Designing a minibinder for a Gordonia Rmf/CrpP family protein

An arginine stands out on one helix of the target, an Rmf/CrpP family protein from Gordonia, offering a binder both a charged tip and a long stem to lie against. Around it are hydrophobic side chains, other charged residues and a loop.

Target sequence: MPFLSDRVAAAKVAVSRGGHPAPLADIIRAQSEGAAAVHAGVTLGRCPYVGDRSERGKFLALMWMRGYSAEQERLRTLHGHTPL

Starting binder, 66 residues long: SPFKLTSEEMERIKNIIMRDFNKVMNSLEDKLSKSTSKEERFEIKVAIVIVITTTMELTEAVFEAA

A model of the two together, with the target as the first chain:
Amino acid sequence: MPFLSDRVAAAKVAVSRGGHPAPLADIIRAQSEGAAAVHAGVTLGRCPYVGDRSERGKFLALMWMRGYSAEQERLRTLHGHTPL
Amino acid sequence: SPFKLTSEEMERIKNIIMRDFNKVMNSLEDKLSKSTSKEERFEIKVAIVIVITTTMELTEAVFEAA
Repeated sequence: MPFLSDRVAAAKVAVSRGGHPAPLADIIRAQSEGAAAVHAGVTLGRCPYVGDRSERGKFLALMWMRGYSAEQERLRTLHGHTPL
Repeated sequence: SPFKLTSEEMERIKNIIMRDFNKVMNSLEDKLSKSTSKEERFEIKVAIVIVITTTMELTEAVFEAA
């Protein structure tokens, strides 16, 4: 794993270049698909983007997993400590 | 073997990683939405990139090790 200083330098270059590894519409779609997967009872490891080894595919996998995790947290908040 | 994780343990680890990632990202995105300083916004964007790339590396190692 690179030292923190190397990681920071690479991140500064990436920010200076701008843009995203994927179109915004694809990011939104991936997050929405992840959220829907929670309701379908699919586990986090069943992410459809995981097999794509491109940087775009790895990024969309992360966005899908983020959508999944965010929906889980939203549901936990709705169900909190209130009995069902 | 005591060095192999069950499917359930692996799933729990994946969920912990993503819950922590989501909390950090929400915090950074909230700070970014409230920031008006060009220098501060640049620093926040750098932090966001670091969190994303680090998490991509971590999930690649954990999710593919299953």

The binder meets this site with two helices. All structures and binding effects here come from computation, and none has been measured. Each trial mutates the binder and compares it with the running best, initially the starting design.

Trial 1. Ile52, on the binder's second helix, rests against the target's Phe59 and Leu62. Does the I52A variant retain, exceed or fall short of the running best's binding?

Result: It is predicted to fall far short. No reliable pose emerges, so the new contacts are unknown. Alanine is probably too small to cover this hydrophobic patch.

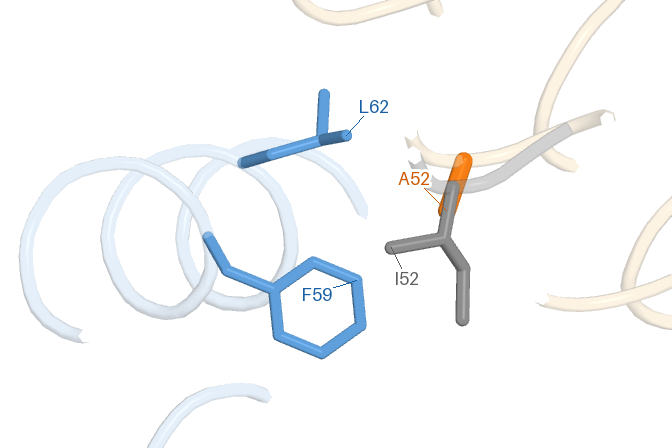
I52A beside the target's Phe59 and Leu62, with the old side chain gray, the new one orange and target residues blue. Each close-up shows one of several predicted models, with close polar atoms joined by dashes; the text counts only contacts that most of the models share.

Trial 2. Lys45, on the binder's second helix, lies against the target's Val15. How does K45M affect the bound state?

Result: The modelled bound state is greatly destabilised. Methionine still touches Val15, while the binder's Arg19 loses its salt bridge to the target's Glu73. The local contacts do not explain so large a drop.

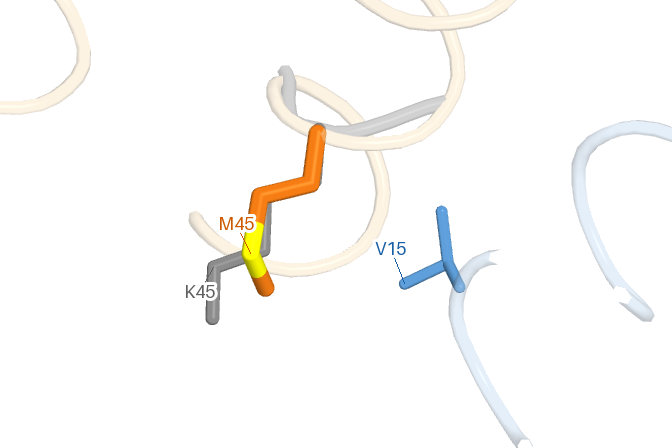
K45M beside the target's Val15.

Trial 3. Asn22, on the binder's first helix, hydrogen-bonds to the target's Arg66. What's the binding verdict on N22L?

Result: Unfavorable, with much weaker predicted binding. Leucine settles against the target's Ser69 and Ala70 but cannot accept a hydrogen bond, which suggests that Arg66 needs a polar partner here.

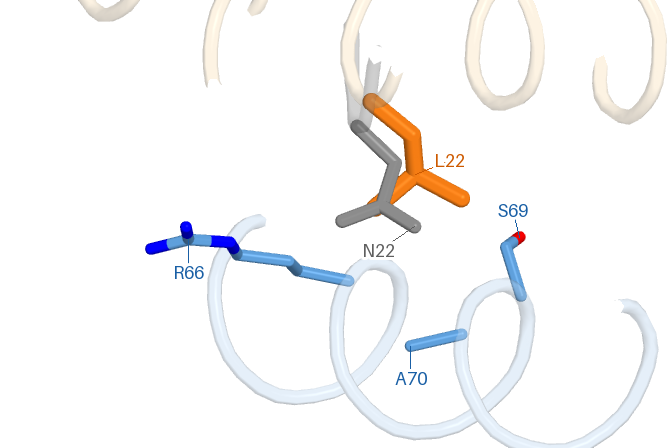
N22L with the target's Arg66, Ser69 and Ala70.

Trial 4. Val62, on the binder's second helix, has no consistent contact with the target. How does V62T compare with the running best?

Result: It exceeds it in predicted binding and becomes the running best. Threonine makes no lasting contact either, although the binder's Asn15 takes over from its Met18 against the target's Leu44. Any benefit is probably indirect.

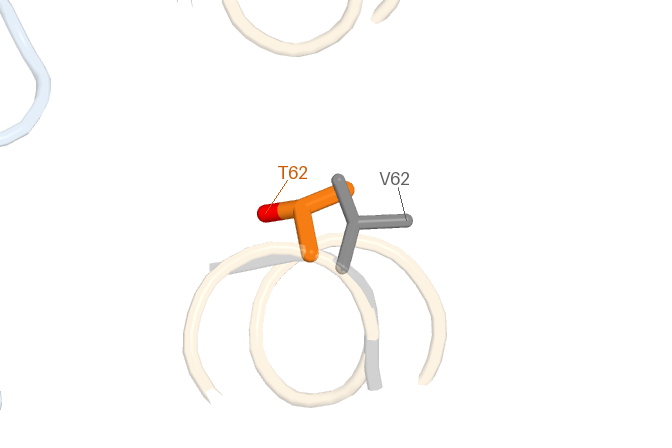
V62T, with no target residue near enough to draw.

Trial 5. The binder's Ile52 sits against the target's Phe59 and Leu62. What impact does I52L have on the bound state?

Result: It is predicted to be strongly destabilised. Leucine keeps Phe59 but loses Leu62, and a hydrogen bond from the binder's Asn26 to the target's Arg66 does not compensate. With alanine also faring poorly, isoleucine's shape seems to matter as well as its size.

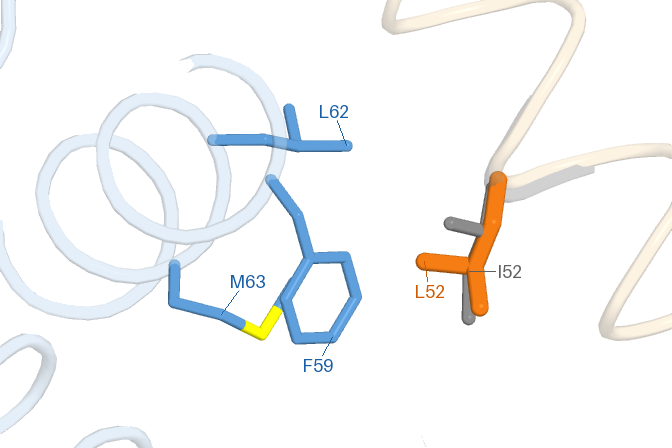
I52L with the target's Phe59, Leu62 and Met63.

Trial 6. Met56, on the binder's second helix, spans the target's Lys58, Phe59 and Leu62. What's the verdict on M56L?

Result: Unfavorable, as computed binding is far weaker. Leucine holds Lys58 and Leu62 but misses Phe59, perhaps because it is shorter and branched. The binder's Phe63 also leaves the target's Gly45, while binder Asn26 gains a hydrogen bond to target Arg66.

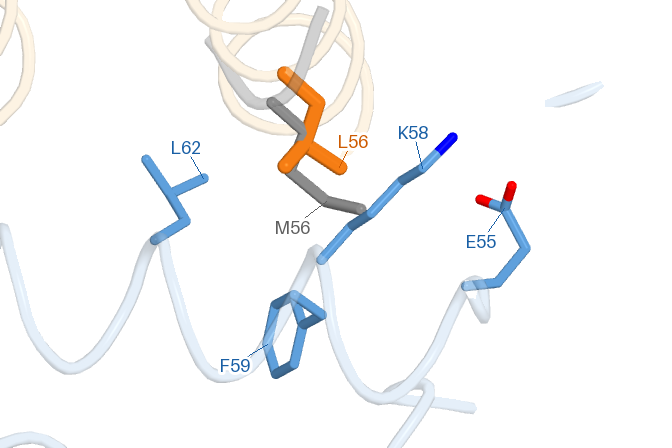
M56L with the target's Glu55, Lys58, Phe59 and Leu62.

Trial 7. Glu11, on the binder's first helix, touches Thr43 and Leu44 in the target's loop and hydrogen-bonds to the backbone of Leu44 and Gly45. Does E11G match, beat or trail the running best?

Result: It trails far behind in predicted binding. Glycine makes no stable contact, and the binder's Lys14, Asn15 and Phe63 lose loop contacts too. The glutamate probably anchors this region, and glycine may also loosen the helix.

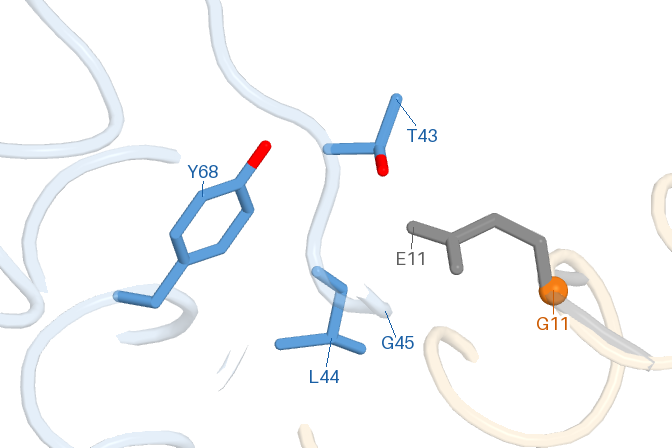
E11G with the target's Thr43, Leu44, Gly45 and Tyr68.

Trial 8. Lys14, a turn further along that binder helix, leans on the target's Leu44 and Gly45. How would you characterise the effect of K14A on the bound state?

Result: The modelled complex is stabilised, and K14A joins V62T in the running best. Alanine only grazes Leu44, but the binder's Met10 now reaches the target's Gly45, and binder Glu11 hydrogen-bonds to target Thr43. A smaller side chain may let the helix settle against the loop.

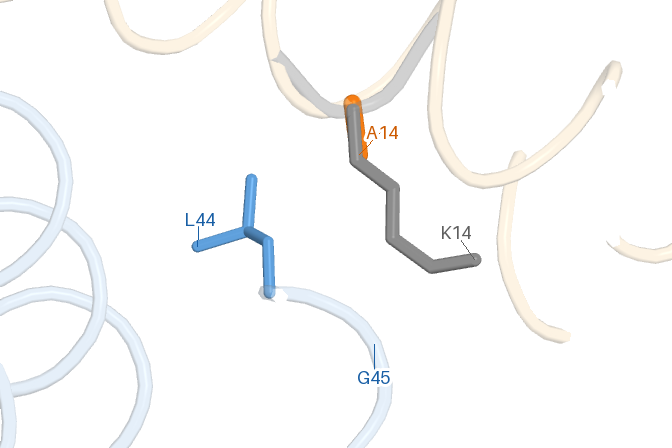
K14A beside the target's Leu44 and Gly45.

Trial 9. The binder's Met56 contacts the target's Lys58, Phe59 and Leu62. What's the binding verdict on M56K?

Result: Unfavorable, with a large predicted loss. Lysine keeps Leu62 and forms a salt bridge with the target's Glu55, but gives up Lys58 and Phe59. Among other shifts, the binder's Asn22 loses its hydrogen bonds to the target's Arg66 and Ser69. An ion pair apparently cannot replace the hydrophobic fit.

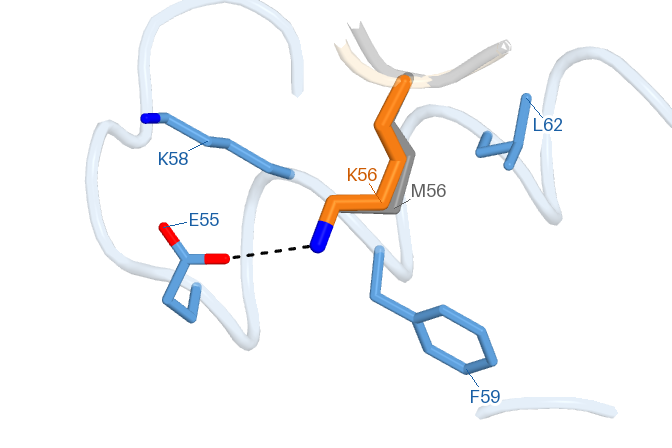
M56K with the target's Glu55, Lys58, Phe59 and Leu62.

Trial 10. Ser7, early in the binder's first helix, has no regular target partner. Does S7R retain, exceed or fall short of the running best's binding?

Result: It roughly retains the predicted binding and is not kept. The arginine lies against the target's Arg46, where added contact and like-charge repulsion may cancel.

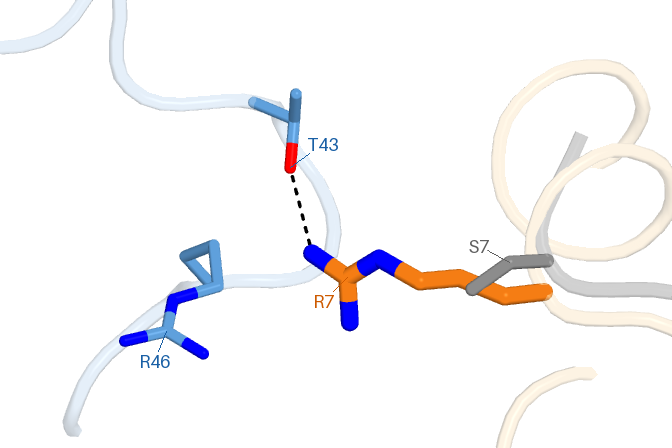
S7R near the target's Thr43 and Arg46.

Trial 11. Thr54, on the binder's second helix, makes no sustained target contact. What does T54I do to the bound state?

Result: The modelled bound state is essentially unaltered, so the running best stands. Isoleucine reaches the target's Arg7, but this contact seems to add little.

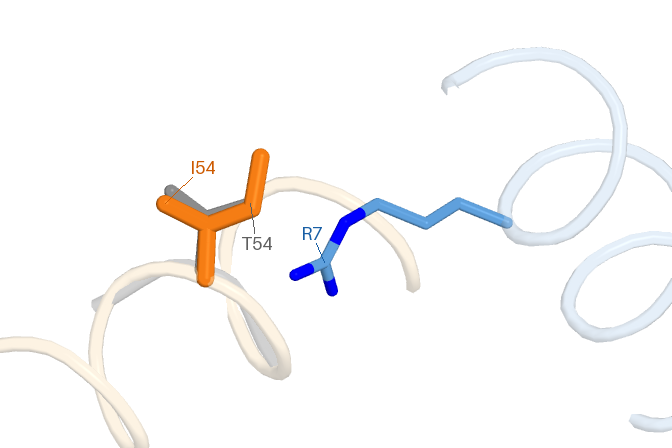
T54I beside the target's Arg7.

Trial 12. Lys4, in a loop near the binder's N-terminus, does not engage the target. What's the verdict on K4R?

Result: Indifferent, with no real predicted change, and it is not adopted. Arginine keeps the charge and likewise finds no consistent partner.

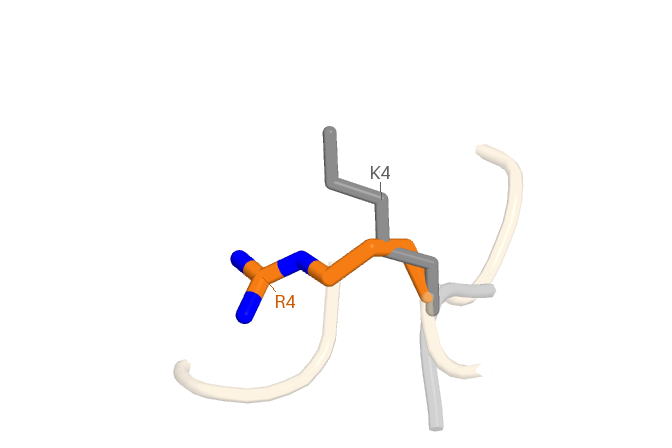
K4R, with no target residue close enough to show.

Trial 13. The binder's Ala14 just brushes the target's Leu44. Where does A14F stand against the running best?

Result: It falls short in predicted binding. Phenylalanine contacts the target's Leu44, Gly45 and Met65, but the binder's Met10 and Asn15 lose the loop, and its Arg19 loses the salt bridge to target Glu73. As with lysine, bulk here may crowd out neighbouring contacts.

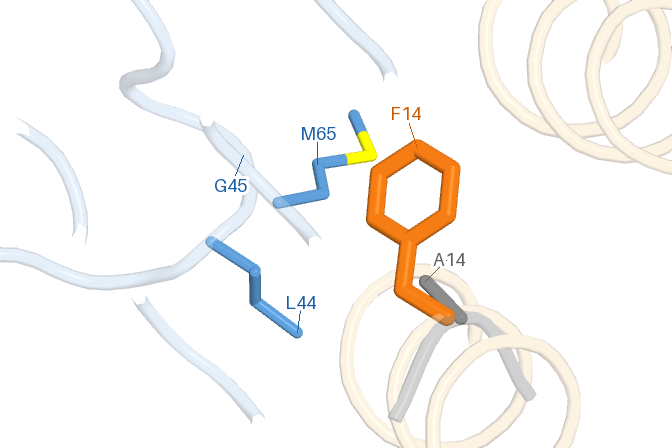
A14F with the target's Leu44, Gly45 and Met65.

Trial 14. The binder's Met56 lies across the target's Lys58, Phe59 and Leu62. How does M56F affect the bound state?

Result: It is heavily destabilised in the prediction. The ring touches Lys58 and Leu62, and the binder's Glu60 trades Lys58 for a salt bridge with the target's Arg53. Like leucine and lysine, phenylalanine misses Phe59, suggesting that reaching it takes a flexible, nonpolar chain.

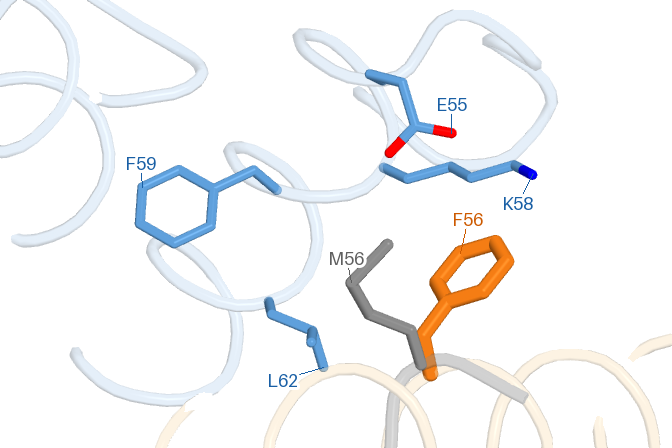
M56F with the target's Glu55, Lys58, Phe59 and Leu62.

Trial 15. Glu57, on the binder's second helix, forms a salt bridge with the target's Arg7. What's the binding verdict on E57R?

Result: Indifferent, as computed binding hardly moves, and the running best stays. Like charges now sit close together, so the bridge probably contributed little.

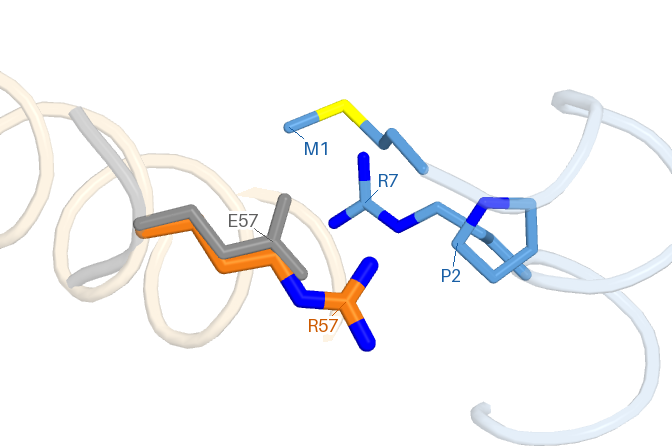
E57R near the target's Met1, Pro2 and Arg7.

Trial 16. The binder's Glu57 still pairs with the target's Arg7. Does E57K match, beat or trail the running best?

Result: It about matches the predicted binding and is not carried forward. Lysine also puts a positive charge near Arg7, which water may screen.

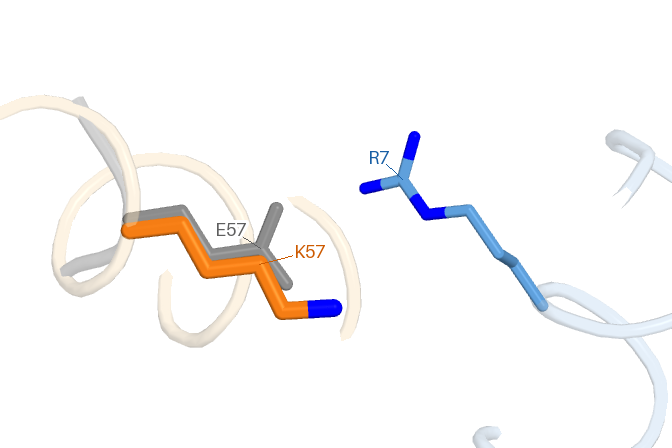
E57K beside the target's Arg7.

Trial 17. Thr55, on the binder's second helix, touches the target's Leu62. What is the impact of T55Y on the bound state?

Result: It is predicted to be largely unaltered, leaving the running best in place. Tyrosine contacts Leu62 while the binder's Ile52 loses it, so one contact may substitute for the other. Binder Glu60 also gains a salt bridge with target Arg53.

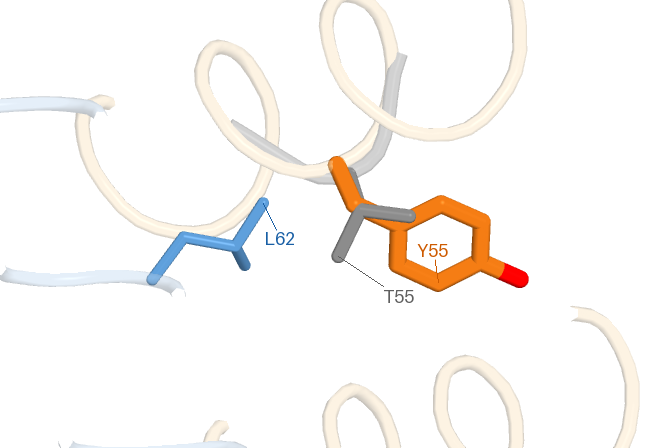
T55Y beside the target's Leu62.

The best design overall is K14A/V62T. Its interface is modelled with confidence, and its predicted binding is far better than that of the start.

Final binder sequence: SPFKLTSEEMERIANIIMRDFNKVMNSLEDKLSKSTSKEERFEIKVAIVIVITTTMELTEATFEAA

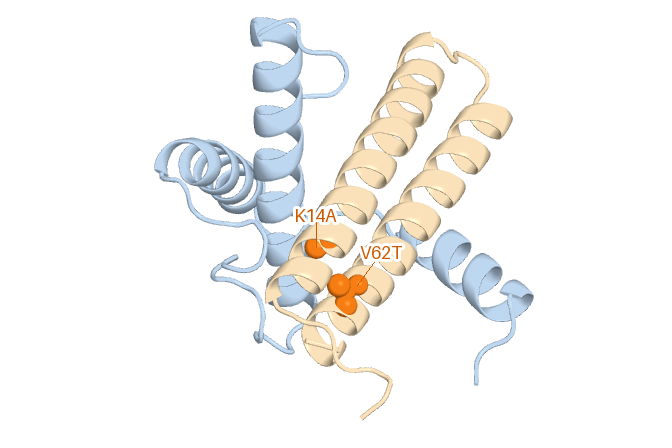
The whole final complex, with the target pale blue, the binder pale orange and the side chains changed from the start as orange spheres.

The predictions favor a binder that fits the target's Phe59 and Leu62 closely, with isoleucine at binder position 52 and methionine at 56. Even similarly hydrophobic replacements fare badly. They also favor polar anchors: Asn22 for the target's Arg66, and Glu11 for its loop from Thr43 to Gly45. Binder position 14 does best with a small side chain, while lysine at 45 and threonine at 62 are preferred for reasons the contacts leave unclear.

The changes tried at binder positions 4, 7, 54, 55 and 57 make little predicted difference. The ones to avoid remove a polar anchor, put bulk at position 14, or give up the hydrophobic fit, even in exchange for a salt bridge.